# A nanobody against a Bacteroidota DNA polymerase

The starting design was a nanobody that rested its CDR1 and CDR3 loops on a hydrophobic surface of a Bacteroidota DNA-directed DNA polymerase, with CDR2 and the framework lending support. All structures and binding effects described here were computed, not measured.

The target: MLTEFLGNDLSKISNELDKLLMLIPAGSQITPELIEENIGISKDFNNFELQKAIGDRNVEKAFRIIQYFGQNQKNHPVIVTCAILYGFFTKVMKYHALTNKKDAARSLGISPFFLDDYAVAAQNYPMKKVSSIISTIREVDLKGKGVGAAHISEADLLKELLIKIFN

The starting binder, numbered sequentially rather than by an antibody scheme: EVQLVESGGGVVQPGGSLRLSCAASGSSFIIPFMAWYRQAPGKQRELVALILDDGNTLSADSVKGRFTISRVNAKDTVYLQMNSLRPEDTALYYCYMESYSRRGSGAYWGQGTLVTVSS

In silico complex, binder last:
């Protein structure tokens, strides 16, 4: 079961087991079903998928991802998420400002493979909204470093961020 | 399937330098995000540095100014230049990458490479 899921990559299997052991309570039984569910969830949830869910305005998926990040914050620190989303929305803002969309991928410094994701995000987030989102990401990043908001959990910071992005 | 191969760990005196490397092997993927994490004995894993596909970086405060992350996109390889090493930098260093293809996305960890800083 685990081998079928991870395809005989012993290093990947070891890493996924380490993540599973960090997620479950001490003394829990490790069953094939538990391994399959948790490794599968971990496989799908990463910062790129969060970025895409936000760009597409897939609100339910975005909240599900940050809930997982909050439960696994050692592997998904909020400062990393902020850095990735800041880069994404900065490029969405640049996309809005382009007078010639023909060479947009080169202008943004991205693979052409991702260009449609930015076009969709620009349709979903007007430039004024993108500017507000960038400011919000900066505020959340500062709070995550303990500036101006001591004692706020990383899970609550990510939730606050998504609420402000999607409003 | 992506496999990450780390190298460059070893034993070094305080004040010394090491360069870690990690290469992704596999086919047909784009890697928008690469990072180094570390885990010291008895401690939890922590971010050391990250680098995005546009070259923007972030480093942990404990290594800022001493460690530099870089990447070579054509080789799917990330590097960590570690200067002015201290005993508290002793840890198992893990390469981490997120990848994307039309079949989906994935998050991958290397097996780790040990760095020991002692006199």
């Amino acid at each position: 079961m685990l081998t079928e899921f991870l395809g005989n990559d012993l290093s990947k299997i070891s890493n996924e087991l380490d993540k599973l052991l960090m997620l479950i309570p001490a003394g829990s039984q490790i069953t094939p079903e538990l391994i399959e569910e948790n490794i599968g969830i971990s496989k799908d949830f990463n910062n790129f998928e969060l970025q895409k869910a936000i760009g597409d305005r897939n609100v339910e998926k975005a909240f599900r991802i940050i809930q997982y990040f909050g439960q696994n914050q050692k592997n998904h620190p909020v400062i990393v998420t902020c850095a990735i989303l800041y880069g994404f929305f900065t490029k969405v803002m640049k996309y809005h400002a382009l007078t010639n969309k023909k060479d947009a991928a080169r202008s943004l410094g991205i693979s052409p493979f991702f260009l449609d994701d930015y076009a969709v995000a620009a349709q979903n987030y007007p430039m004024k909204k993108v500017s507000s989102i960038i400011s919000t990401i900066r505020e959340v990043d500062l709070k995550g470093k303990g500036v101006g908001a001591a004692h706020i959990s990383e899970a609550d910071l990510l939730k606050e961020l998504l609420i402000k992005i999607f409003n | 399937e992506v496999q990450l191969v780390e190298s460059g760990g070893g034993v070094v005196q305080p004040g010394g330098s090491l360069r870690l490397s990690c290469a992704a092997s596999g086919s047909s993927f784009i890697i928008p995000f690469m990072a180094w994490y570390r885990q010291a004995p008895g401690k939890q894993r922590e971010l050391v540095a990250l680098i995005l596909d546009d070259g923007n970086t972030l480093s942990a405060d404990s290594v800022k100014g001493r460690f530099t992350i870089s990447r070579v996109n054509a080789k799917d390889t990330v590097y960590l230049q570690m200067n002015s090493l201290r005993p508290e930098d002793t840890a198992l260093y893990y390469c981490y990458m997120e990848s994307y293809s039309r079949r989906g996305s994935g998050a991958y960890w290397g097996q780790g490479t040990l760095v020991t800083v002692s006199s």

The binder's I30, P32, F33 and Y100 covered the target's F48, V80, I84, F113 and F114. Its E98 hydrogen-bonded to N47 and the F48 backbone, while D53 and D54 paired with the target's K91. Each step mutated the best design so far, which we will call the template.

## The edge of CDR3

We begin with S105L and G106Y, made together in CDR3. S105 had hydrogen-bonded to the target's N46 and E49, while G106 grazed K43 and N46. Carrying both mutations, the binder was predicted to attach far less firmly. No reliable pose emerged. Two bulky residues may have crowded this polar edge, though their effects could not be separated.

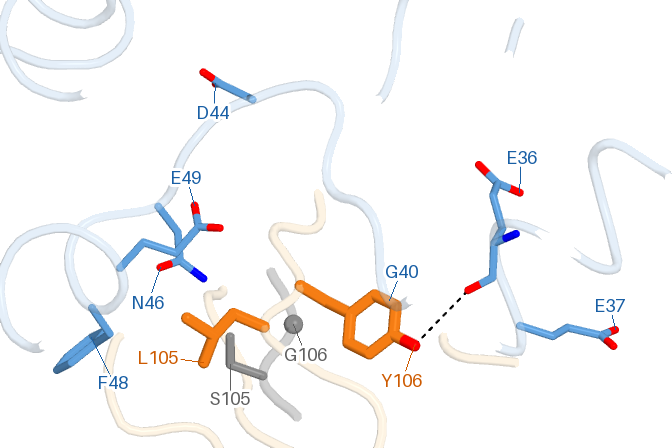
S105L and G106Y near the target's N46 and E49, with old side chains gray, new ones orange and target residues blue. Dashes in these pictures mark polar contacts in a single prediction; the text follows the consensus of the predictions, so the two can differ.

Next, S105K changed only the serine that bonded to N46 and E49. Relative to the template, this made a poorer predicted binder, with no dependable placement. Lysine could in principle pair with E49, but the site perhaps needed a short hydrogen-bonding group.

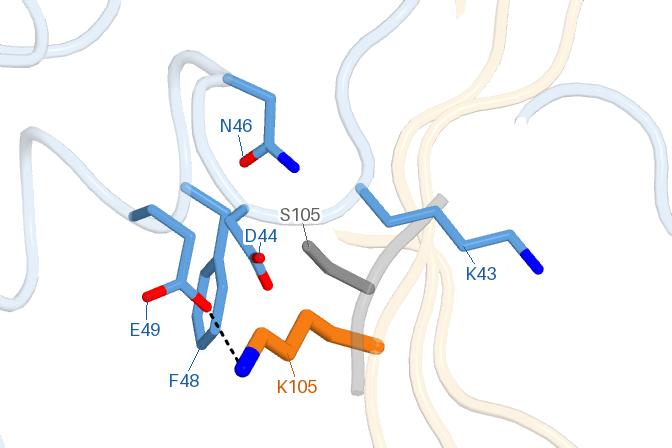
S105K beside the target's D44, N46 and E49.

## The CDR1 and CDR2 contacts

I30V shortened a CDR1 residue that lay against the target's F113 and F114. It seemed inconsequential for predicted binding, and the template stayed. Valine touched only F114, suggesting that the contact with F113 was dispensable.

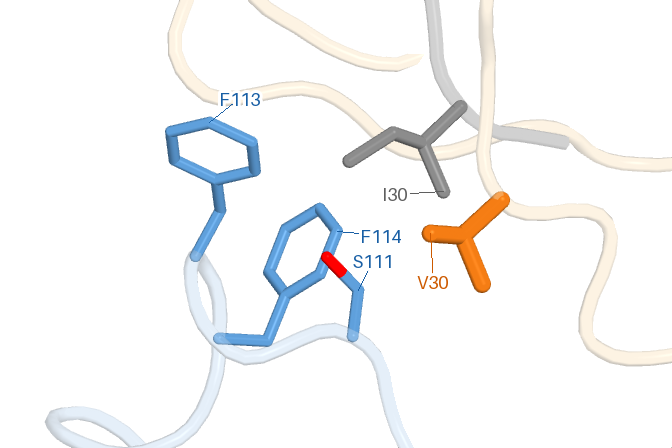
I30V with the target's S111, F113 and F114.

In CDR2, D54K replaced an aspartate that formed a salt bridge with the target's K91. The computed effect was strongly detrimental, and the model found no convincing pose. The charge reversal probably turned attraction into repulsion.

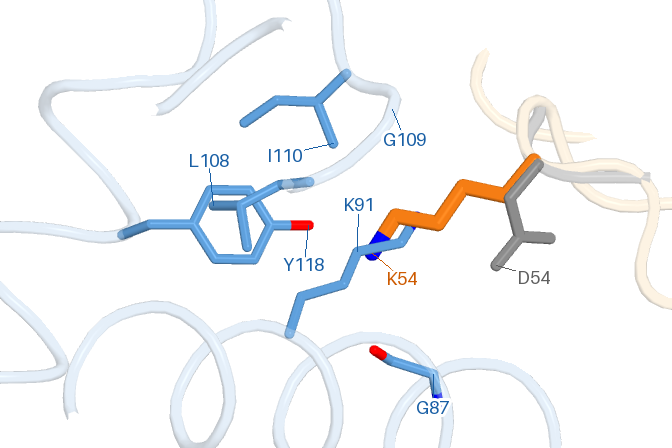
D54K near the target's K91, with the variant overlaid on the template's pose.

## Around the target's N46 loop

G106D put an acid where the binder's glycine had brushed K43 and N46. Set against the template, its predicted binding was inferior, and its position uncertain. Despite the nearby lysine, there may have been little room for a side chain, or the loop may have needed glycine's flexibility.

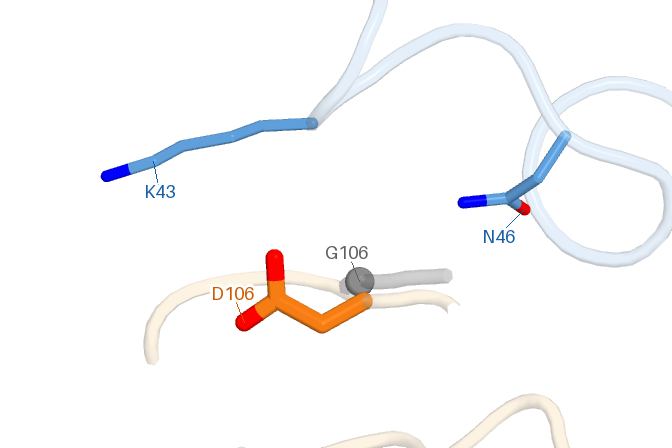
G106D near the target's K43 and N46.

S105I returned to the binder's partner for N46 and E49. With isoleucine there, the binder was expected to hold less firmly, and its pose was unresolved. Like leucine and lysine, isoleucine is larger than serine and lacks its hydroxyl, so either feature could have mattered.

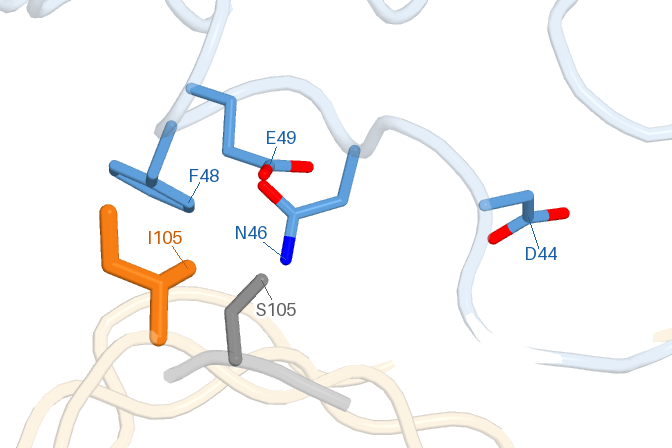
S105I beside the target's N46, F48 and E49.

The next step combined L58N in CDR2 with A107S in CDR3. L58 had leaned on the target's I79, and A107 had barely reached N46. The pair made a better predicted binder and became the template. N58 kept no steady contact, while S107 skimmed F45 and N46. The binder's G106 gained a backbone hydrogen bond to N46, and its Y37 lost one to the N75 backbone. Serine may have settled CDR3 against the target's loop, but this step alone could not assign credit.

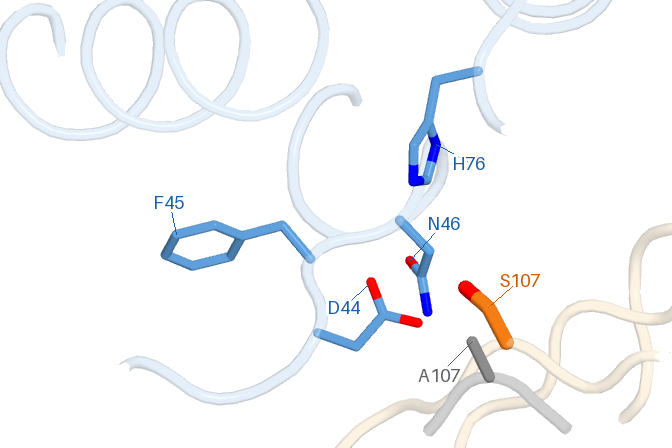
A107S with the target's D44, F45, N46 and H76.

## The hydrophobic face and its neighbors

P32A removed a CDR1 proline that now rested on the target's F48 and F114. The mutation seemed to matter little for predicted binding and was not kept. Alanine made no lasting contact, S105 stopped packing against E49, and the bond from G106 to N46 disappeared. The contacts did not explain why these losses were tolerated.

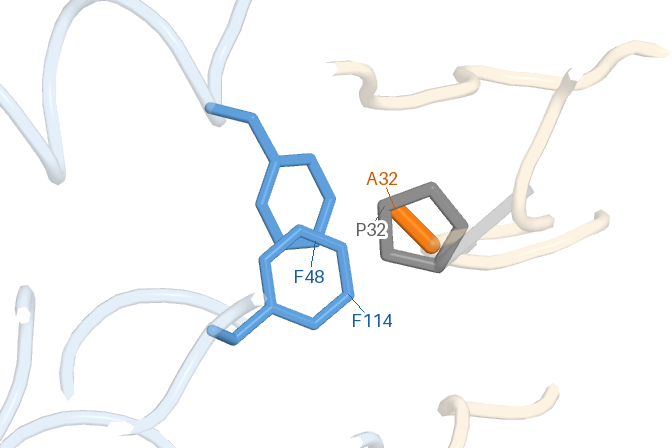
P32A with the target's F48 and F114.

S99L enlarged a CDR3 serine that only lightly touched the target's N46. Its modelled effect was detrimental. Leucine found no steady partner, and although N58 reached I79, the bonds from S105 to E49 and G106 to N46 were lost. The larger side chain probably disturbed the shape of CDR3.

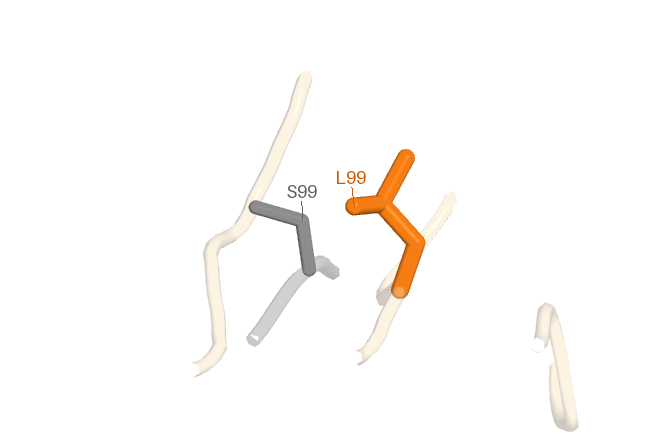
S99L, with no target residue close enough to be drawn.

F33Y added a hydroxyl to the CDR1 ring that sat on the target's F48, V80 and I84. This variant's predicted binding was far superior, and it became the template. Tyrosine touched the same three residues, so the contacts left the gain unexplained. Its hydroxyl may have helped position the ring or the neighboring loops.

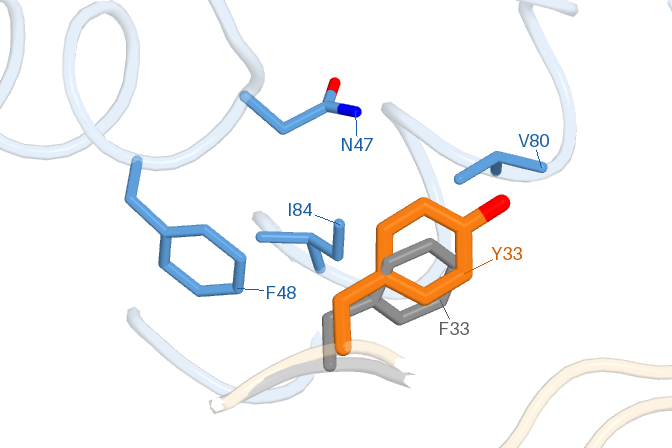
F33Y among the target's N47, F48, V80 and I84.

Then came I30V with S101T. The binder's I30 had contacted F113 and F114, and its S101 had grazed F113. Carrying both, it was predicted to attach much less firmly. The pose shifted, leaving V30 against S111 and T101 still barely meeting F113. Since I30V had been neutral earlier, the branched threonine was a suspect, though the combination or the changed template could also have been responsible.

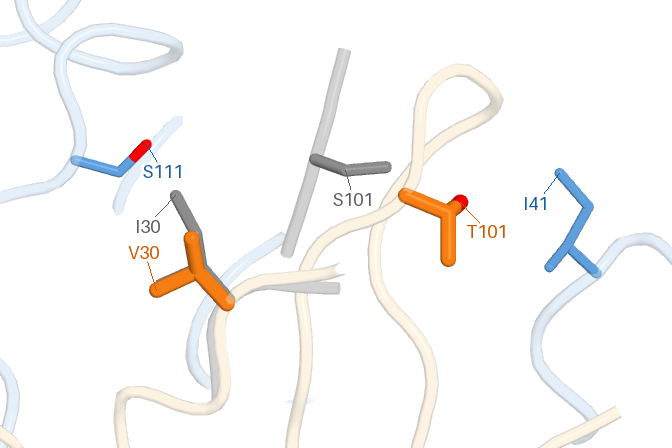
I30V and S101T with the target's I41 and S111, the template overlaid on the new pose.

## The base of CDR3

S107A restored alanine where the binder's serine lightly touched D44, F45 and N46. Relative to the template, this made a far poorer predicted binder. Alanine brushed S42, K43 and N46 instead, and G106 lost its bond to N46. This single reversal suggested that serine had contributed to the earlier paired gain, perhaps by organizing CDR3. The lost bond was unlikely to be the whole explanation, since P32A had shed it at little cost.

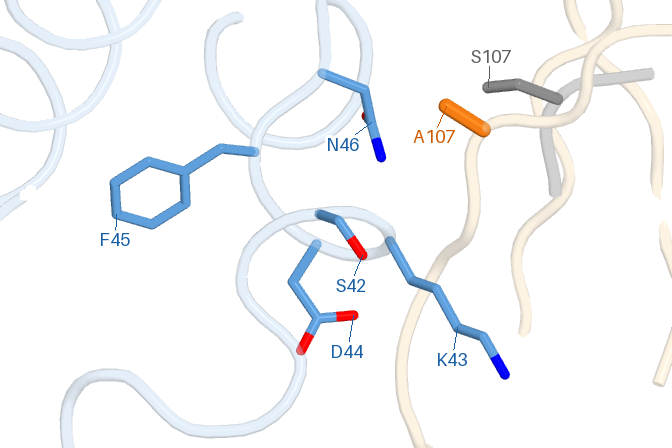
S107A along the target's stretch from S42 to N46.

## The side chain facing V80 and I84

Y33I was paired with Y96V. The binder's Y33 had spanned F48, V80 and I84, while Y96 in CDR3 had no steady target contact. Together they seemed highly unfavorable to predicted binding. The pose moved, and I33 touched A83 and I84. Among other changes, D53 replaced D54 as the partner of K91, and I30 left F114. Losing the ring at 33 was a plausible cause, but Y96 might also have supported the binder's own structure.

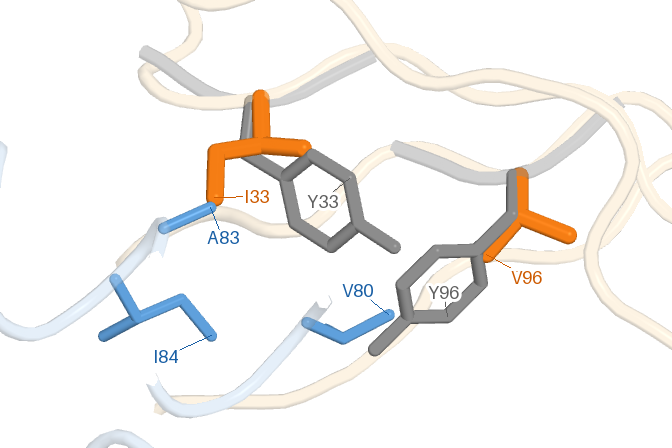
Y33I and Y96V with the target's V80, A83 and I84, the template overlaid on the new pose.

Y33W offered a larger ring in place of the tyrosine on F48, V80 and I84. The computed effect was detrimental. In a shifted pose, tryptophan kept V80 and I84 but lost F48. The binder's E98 traded its bond to N47 for one to the F48 backbone, D53 paired with K91, and R102 left F113. The ring was probably too large to preserve the earlier fit.

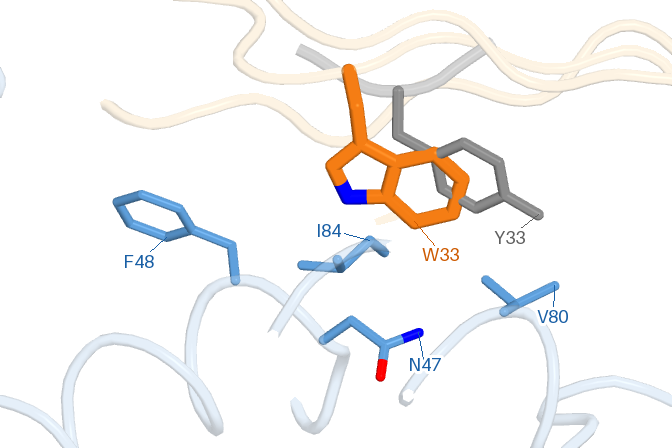
Y33W among the target's N47, F48, V80 and I84.

Y33F with S101T altered both the tyrosine on that patch and the serine grazing F113. Against the template, predicted binding was far inferior. F33 retained V80 and I84 but not F48, and T101 barely reached F113. Undoing F33Y could have accounted for the drop, so the role of threonine remained open.

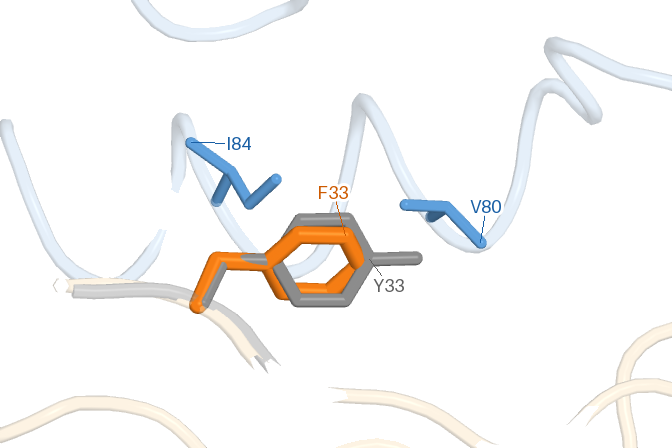
Y33F with the target's V80 and I84, the template overlaid on the new pose.

## The interface as a whole

The best design carried F33Y, L58N and A107S. It was predicted to bind far better than the start, with moderate confidence in the modelled interface.

Its sequence: EVQLVESGGGVVQPGGSLRLSCAASGSSFIIPYMAWYRQAPGKQRELVALILDDGNTNSADSVKGRFTISRVNAKDTVYLQMNSLRPEDTALYYCYMESYSRRGSGSYWGQGTLVTVSS

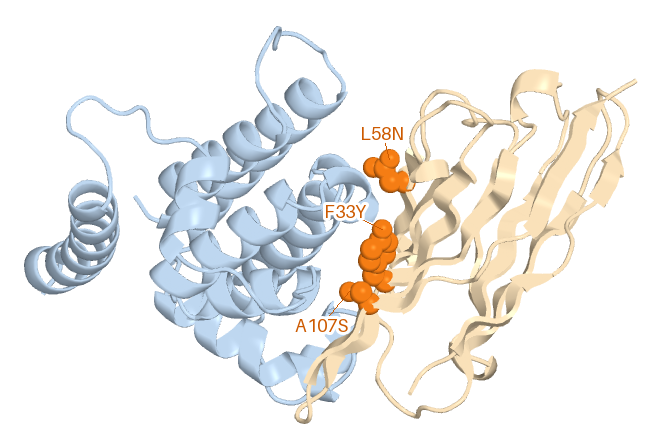
The final complex, with the target pale blue, the binder pale orange and side chains that differ from the start as orange spheres.

The predictions favored tyrosine at binder position 33, over the target's F48, V80 and I84, and an acid at 54, facing K91. Along the target's N46 and E49, they favored small CDR3 residues: serine at 99, 105 and 107, and glycine at 106. The binder's E98 and Y100 made extensive contacts, around N47 and across F48, F113 and F114 respectively, but were never varied. Positions 30 and 32 each tolerated a smaller side chain, while L58N was never tested alone.

The changes to avoid, by these predictions, were a positive charge opposite K91, larger residues at 99, 105 or 106, removal of the hydroxyl at 107, and phenylalanine or tryptophan in place of Y33.